# Shaping a minibinder against Sare_1228

The target is the UPF0102 protein Sare_1228 from Salinispora arenicola: MSRRNQAVGAYGERCALQHLITAGMRPVERNWRCPHGEIDIIAWDGPVLAICEVKTRRTDTFGAPAAAVTGPKARRLRVLAAQWLAETGTRADEVRFDVLSVRVTAAGPPRIEHLKGAF

The starting design is an 89-residue minibinder: PSKAFIKFMRKARKLRRILEEQELSEDELMELLEQAQNIFEDFVKAENRIIERGEYPPKGAATPEEKQEFFDMSEILFRLIIEKLEELE

Structure prediction before any mutation:
């Protein structure tokens, strides 16, 4: 991956994190890794623990869609969420799985689509 | 103003000055990208620690205006780094 693409990815994750904060959510984890995988962001939305997948793309052409979270990926994220809860000792009565689609433009603010409970 | 806002805004302004005033290699730009990420994350961590104390009102937390000003500065840092990387490629 090019250094520019790495920087765009980092920017996309920062934008997602800012969006969650502005929406009143409270991020508690970023880029959490364990031997079984990675979670991009974990944040509280009031009493709900949101497990967030961030999908960043540059939009050089109109209409390019963000990739969906597939069934196998969704199942993996559920396992990872359970692992994080166990390791941190966190209690959450409701866990939700969100997607944040970040479209980075050449000019102007990024466009963020936040799909709560997307999977 | 909150202590976290003052501290991390100062760091962000210094980083912005470097980006605006110096000619930087790709390696140097990637180092500054990591610094910009750390500045943002450390601000968020500092703010979360204040909120986690549970006091109301949360004494010492950044105001909404201070948070927005910091977020705007962070946006500038990331966009400058990406633009400079594009100029080199």
């Amino acid at each position: 991956m090019s250094r520019r693409n790495q920087a765009v990815g980092a920017y996309g994750e920062r934008c997602a994190l800012q969006h969650l904060i502005t929406a009143g959510m409270r991020p508690v984890e970023r880029n959490w890794r364990c031997p079984h995988g990675e979670i991009d962001i974990i944040a509280w939305d009031g009493p709900v623990l949101a497990i967030c997948e961030v999908k960043t793309r540059r939009t050089d052409t109109f209409g390019a869609p963000a990739a969906a979270v597939t069934g196998p990926k969704a199942r993996r994220l559920r396992v990872l969420a359970a692992q994080w809860l166990a390791e941190t000792g966190t209690r959450a009565d409701e866990v939700r799985f969100d997607v944040l689609s970040v479209r980075v433009t050449a000019a102007g603010p990024p466009r963020i689509e936040h799909l709560k409970g997307a999977f | 103003p909150s202590k976290a806002f003052i501290k991390f805004m100062r760091k962000a302004r210094k980083l912005r000055r470097i980006l605006e005033e110096q000619e930087l290699s790709e390696d140097e730009l990637m180092e500054l990208l990591e610094q910009a990420q750390n500045i943002f994350e450390d601000f968020v961590k500092a703010e979360n620690r204040i909120i986690e104390r549970g006091e109301y009102p949360p004494k010492g937390a950044a105001t909404p205006e201070e948070k927005q000003e910091f977020f705007d500065m962070s946006e500038i840092l990331f966009r400058l780094i990406i633009e400079k990387l594009e100029e080199l490629e």

The site runs along the target's N-terminal helix, from Arg3 past Tyr11 and Arg14 to Ile21. It extends to the strand from Arg26 to Arg30, to Arg58, and to a loop around Gly108. The binder covers this surface with its second and third helices.

Structures and outcomes alike come from a computer model, with nothing measured in a lab.

## Along the target's N-terminal helix

What happens on mutating binder glutamate 75 to tyrosine? Predicted affinity decreases sharply. From the third helix, the glutamate rests against target Tyr11, hydrogen bonds to it and forms a salt bridge with target Arg14. The tyrosine variant cannot be placed reliably, so lost charge and added bulk are only plausible causes. Glu75 stays.

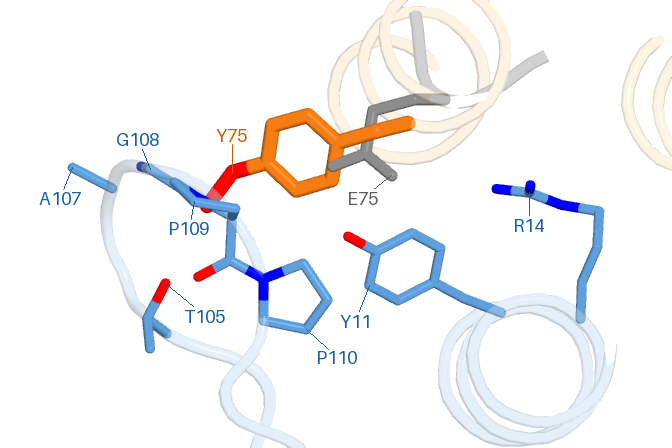
Glutamate 75 to tyrosine near target Tyr11 and Arg14, with the old side chain gray, the new one orange and target residues blue. Here and below, any dashes link polar atoms that lie close in one sampled model; the text counts only contacts that most of the models share.

How does binder isoleucine 82 to valine fare, two turns further along? Predicted affinity decreases, and the mutation is dropped. Isoleucine touches target Ala7, Val8 and Tyr11, while the shorter valine misses Tyr11. The backbone of binder Phe71 also loses its hydrogen bond to target Arg14. These losses may contribute in this particular design.

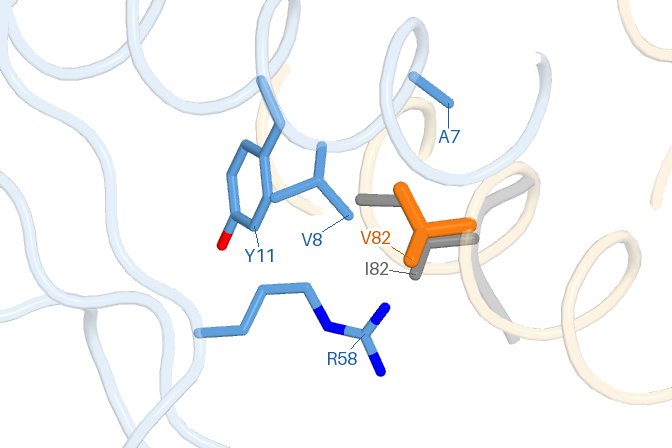
Isoleucine 82 to valine, beside target Ala7, Val8 and Tyr11.

What about binder leucine 85 to proline, near the end of the third helix? There is a large decrease in predicted affinity. Leucine lies against target Arg3 and Arg4, and with proline the model finds no dependable binding arrangement. Proline lacks the backbone NH that helices use for hydrogen bonding, so it probably distorts this segment. Leucine is retained.

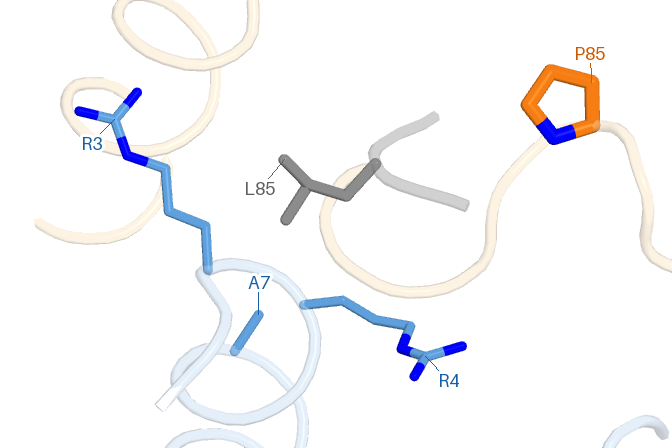
Leucine 85 to proline, overlaid on the earlier design's pose near target Arg3 and Arg4.

On the binder's second helix, what does phenylalanine 40 to tyrosine do? Predicted affinity decreases steeply, leaving the starting design ahead. The original ring nestles among target Arg14, Leu17 and Gln18. Tyrosine adds only a hydroxyl, yet the variant's placement becomes uncertain. Perhaps that polar group finds neither room nor a partner.

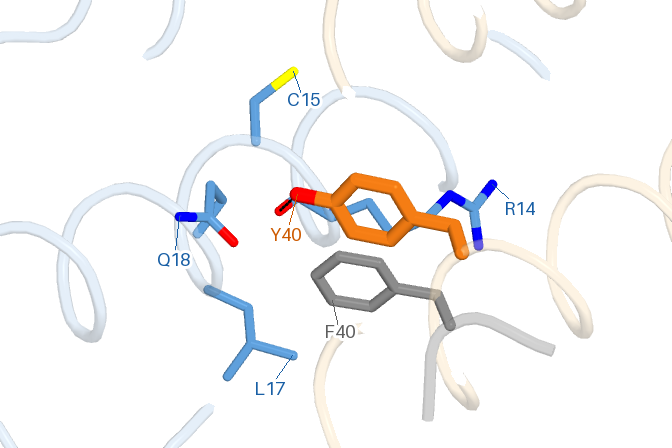
Phenylalanine 40 to tyrosine, among target Arg14, Leu17 and Gln18.

One turn earlier, what comes of binder glutamine 37 to glutamate? Predicted affinity increases, making this the best design so far, and Glu37 is carried forward. Both side chains touch target Ala10, while binder Glu41 stops packing against target Arg30 but keeps its salt bridge. These contacts do not explain the gain, though the new negative charge might suit the nearby arginine.

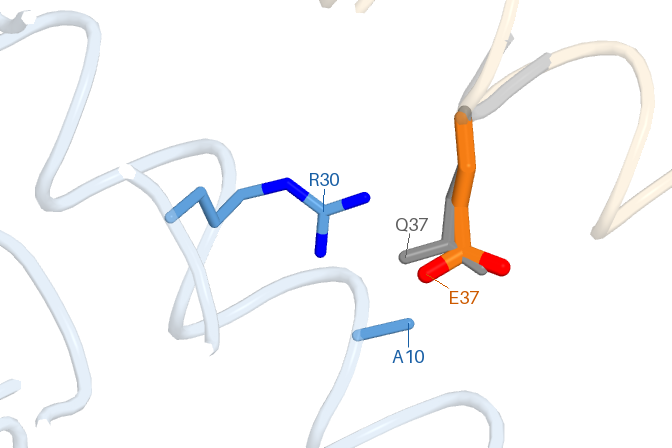
Glutamine 37 to glutamate, with target Ala10 and Arg30.

## Around target Tyr11 and Arg14

Does binder arginine 79 to valine, in the third helix, make a difference? Predicted affinity is about level with the best design so far, so Arg79 stays. Arginine leans on target Tyr11 and hydrogen bonds both to it and to the backbone of target Thr105, Ala106 and Gly108. Valine keeps only the Tyr11 packing, and some contacts elsewhere lapse too. The hydrogen bonds apparently add little, perhaps because water can replace them.

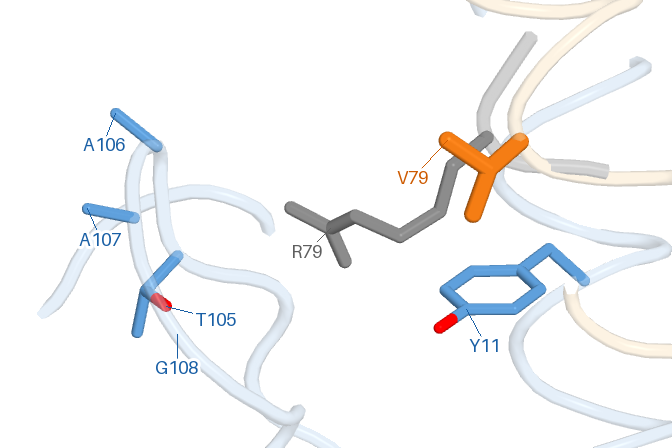
Arginine 79 to valine, beside target Tyr11 and the loop from Thr105 to Gly108.

What follows from binder phenylalanine 40 to asparagine? A large decrease in predicted affinity rules it out. Where the ring spans target Arg14, Leu17 and Gln18, asparagine only grazes Arg14. Binder Val44 picks up contact with target Leu17, but binder Ser74 loses its hydrogen bond to target Arg14. Together with the tyrosine trial, this suggests a need for a closely fitting, nonpolar side chain.

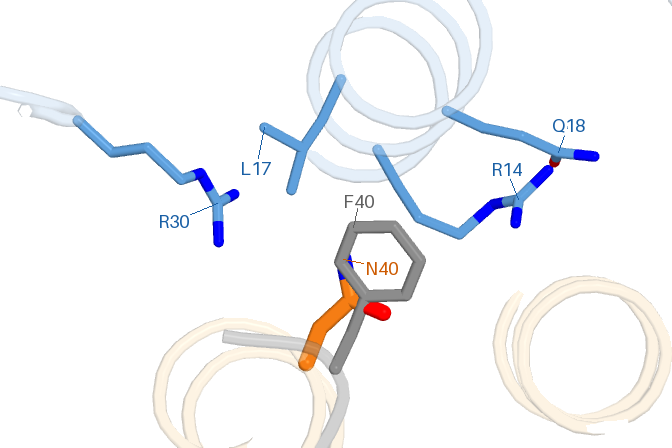
Phenylalanine 40 to asparagine, with target Arg14, Leu17 and Gln18.

How about binder isoleucine 82 to methionine? Predicted affinity holds steady, and isoleucine is kept. The flexible, nonpolar methionine reaches the same target residues, Ala7, Val8 and Tyr11, which may be why it serves equally well. Binder Arg79 stops packing against target Tyr11 at no evident cost.

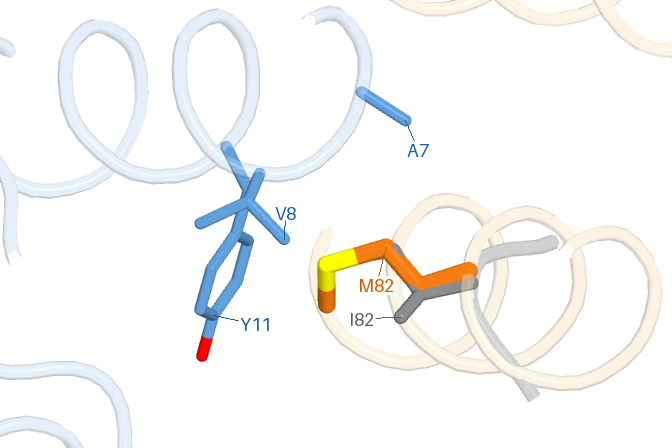
Isoleucine 82 to methionine, next to target Ala7, Val8 and Tyr11.

## Across the binder's second and third helices

What is the effect of binder leucine 80 to methionine? Predicted affinity is essentially unchanged. Although the position lies on the third helix, neither side chain makes lasting contact with the target, which probably accounts for the result. Leu80 remains.

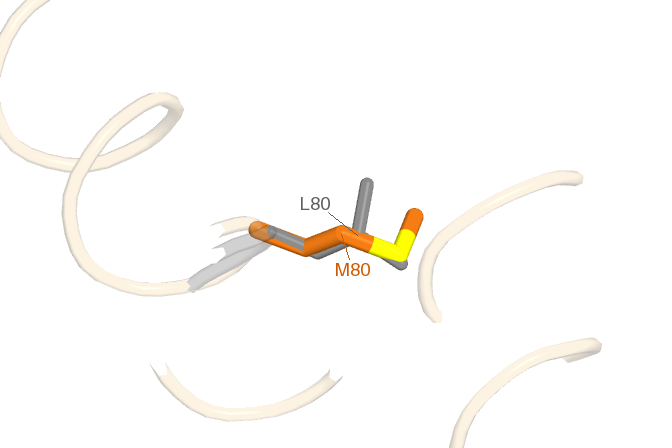
Leucine 80 to methionine, with no target residue near enough to draw.

And binder methionine 30 to aspartate, early in the second helix? Predicted affinity decreases greatly, so methionine stays. It lies along target Arg3 and Gln6, whereas the aspartate variant has no trustworthy modelled position. An acid beside an arginine can look attractive, but aspartate is short and a poor helix former, and it likely cannot replace the packing.

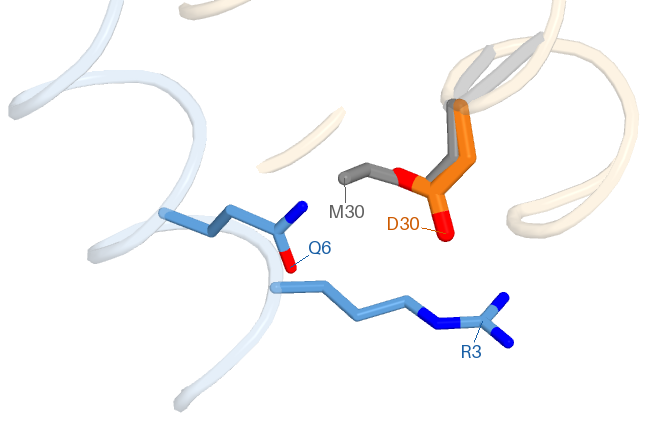
Methionine 30 to aspartate, overlaid on the earlier design's pose beside target Arg3 and Gln6.

Where does binder glutamate 75 to aspartate lead? Predicted affinity stays about the same, and the mutation is not adopted. The shorter acid preserves the packing and hydrogen bond with target Tyr11 and the salt bridge with target Arg14, though binder Arg79 loses its bond to target Ala106. Set beside the tyrosine result, this suggests that a compact acid of either length suits the spot.

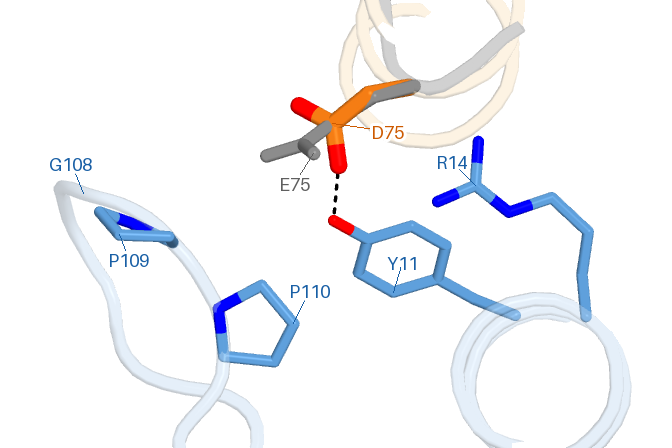
Glutamate 75 to aspartate, near target Tyr11 and Arg14.

## Between the target's helix and strand

What does binder glutamate 41 to tryptophan bring? Predicted affinity increases, and Trp41 joins Glu37 in the best design so far. From the second helix, the glutamate offers just a salt bridge to target Arg30. Tryptophan instead spreads across target Leu17 on the helix and Pro27, Val28, Glu29 and Arg30 on the strand. Covering this surface seems to outweigh both the lost bridge and a new close approach between like charges, binder Glu37 and target Glu13.

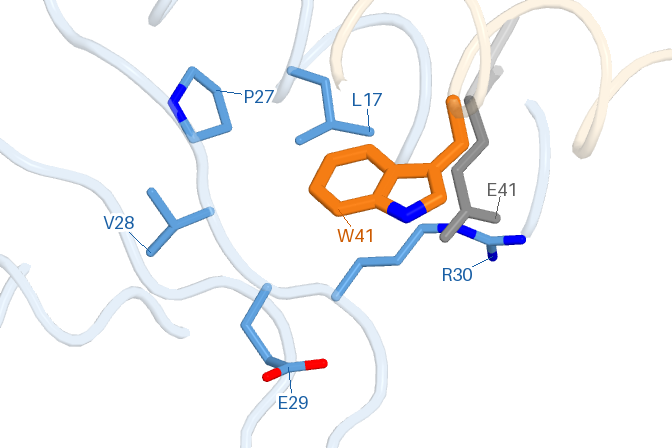
Glutamate 41 to tryptophan, with target Leu17 and Pro27 through Arg30.

Does binder serine 74 to glutamate, in the third helix, change things? Predicted affinity hardly moves, so serine is kept. Both residues touch target Arg14, and the added acid forms no salt bridge with it. Meanwhile binder Val44 loses contact with target Ile21, and binder Phe71 loses its backbone hydrogen bond to target Arg14. Opposite charges can be neighbors without pairing.

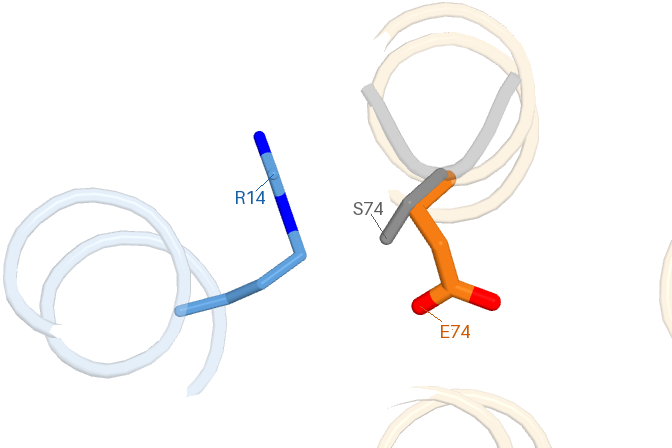
Serine 74 to glutamate, beside target Arg14.

How does the design respond to binder tryptophan 41 to alanine? Predicted affinity decreases, and Trp41 stays. Alanine touches only target Arg30, giving up Leu17 and Pro27 through Glu29. A salt bridge that binder Glu37 makes with target Arg30 in the tryptophan design also disappears. This supports the idea that the broad ring itself is useful.

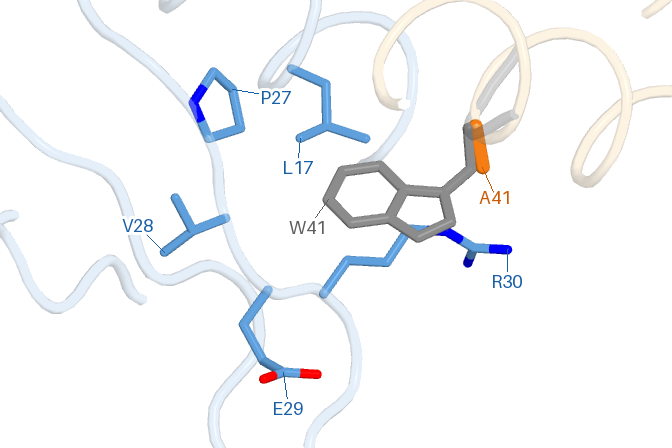
Tryptophan 41 to alanine, with target Leu17 and Pro27 through Arg30.

## Near the target's N-terminus

With Glu37 and Trp41 present, what does binder isoleucine 82 to valine do? Predicted affinity is roughly unchanged, and isoleucine remains. As before, valine keeps target Ala7 and Val8 but misses Tyr11, and binder Phe71 loses its bond to target Arg14. Since the same losses accompanied a decrease earlier, they cannot alone explain the outcomes. The improved second helix may make the interface more forgiving.

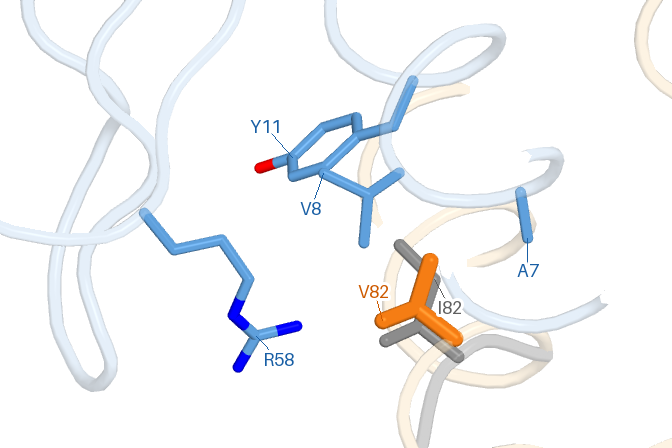
Isoleucine 82 to valine, with target Ala7, Val8, Tyr11 and Arg58.

What happens with binder methionine 30 to phenylalanine? Predicted affinity shows no clear change, so Met30 stays. The ring meets target Arg3 and Gln6 just as methionine does. Given the aspartate result, nonpolar bulk seems to matter more here than exact shape.

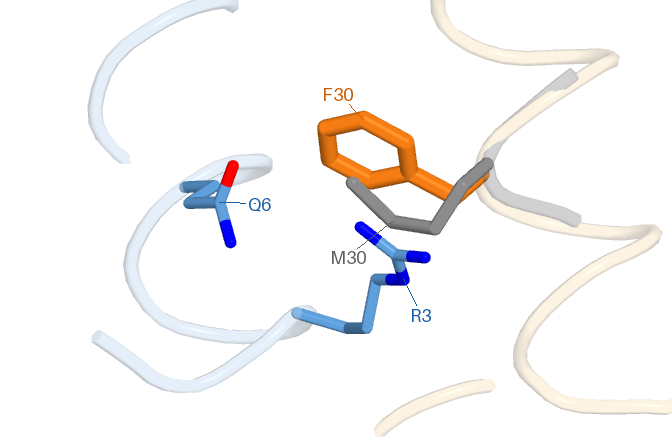
Methionine 30 to phenylalanine, beside target Arg3 and Gln6.

## The whole interface

The best design overall combines glutamine 37 to glutamate with glutamate 41 to tryptophan, for a large increase in predicted affinity over the start and a confidently modelled interface.

Its sequence is: PSKAFIKFMRKARKLRRILEEQELSEDELMELLEQAENIFWDFVKAENRIIERGEYPPKGAATPEEKQEFFDMSEILFRLIIEKLEELE

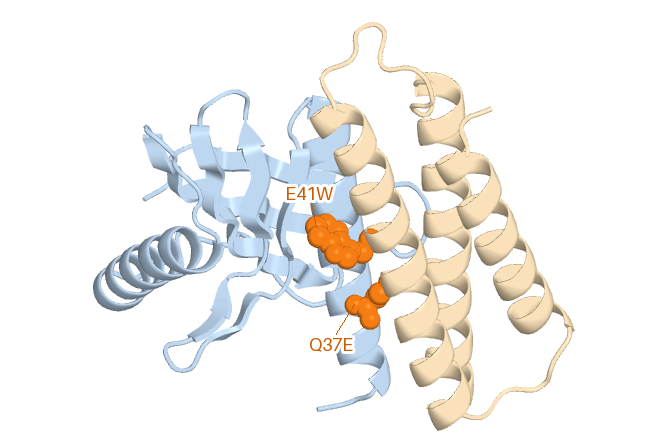
The final complex, with the target pale blue, the binder pale orange and the mutated side chains, Glu37 and Trp41, as orange spheres.

On the binder's second helix, the predictions favor tryptophan at 41 to span the target's helix and strand, glutamate at 37 near target Arg30, and phenylalanine at 40 against target Arg14, Leu17 and Gln18. Position 30 does well with a large nonpolar residue, either methionine or phenylalanine.

On the third helix, they favor either acid at 75, facing target Tyr11 and Arg14, and leucine at 85. Position 82 takes isoleucine or methionine, with valine tolerated only in the design carrying both improvements. Positions 74, 79 and 80 accept the substitutions tried without benefiting.

The predictions argue against tyrosine or asparagine at binder position 40, aspartate at 30, alanine at 41, tyrosine at 75 and proline at 85. Overall, they favor intact helices that present broad, well-fitted nonpolar side chains, with acids placed where they can pair with the target's arginines without sacrificing that packing.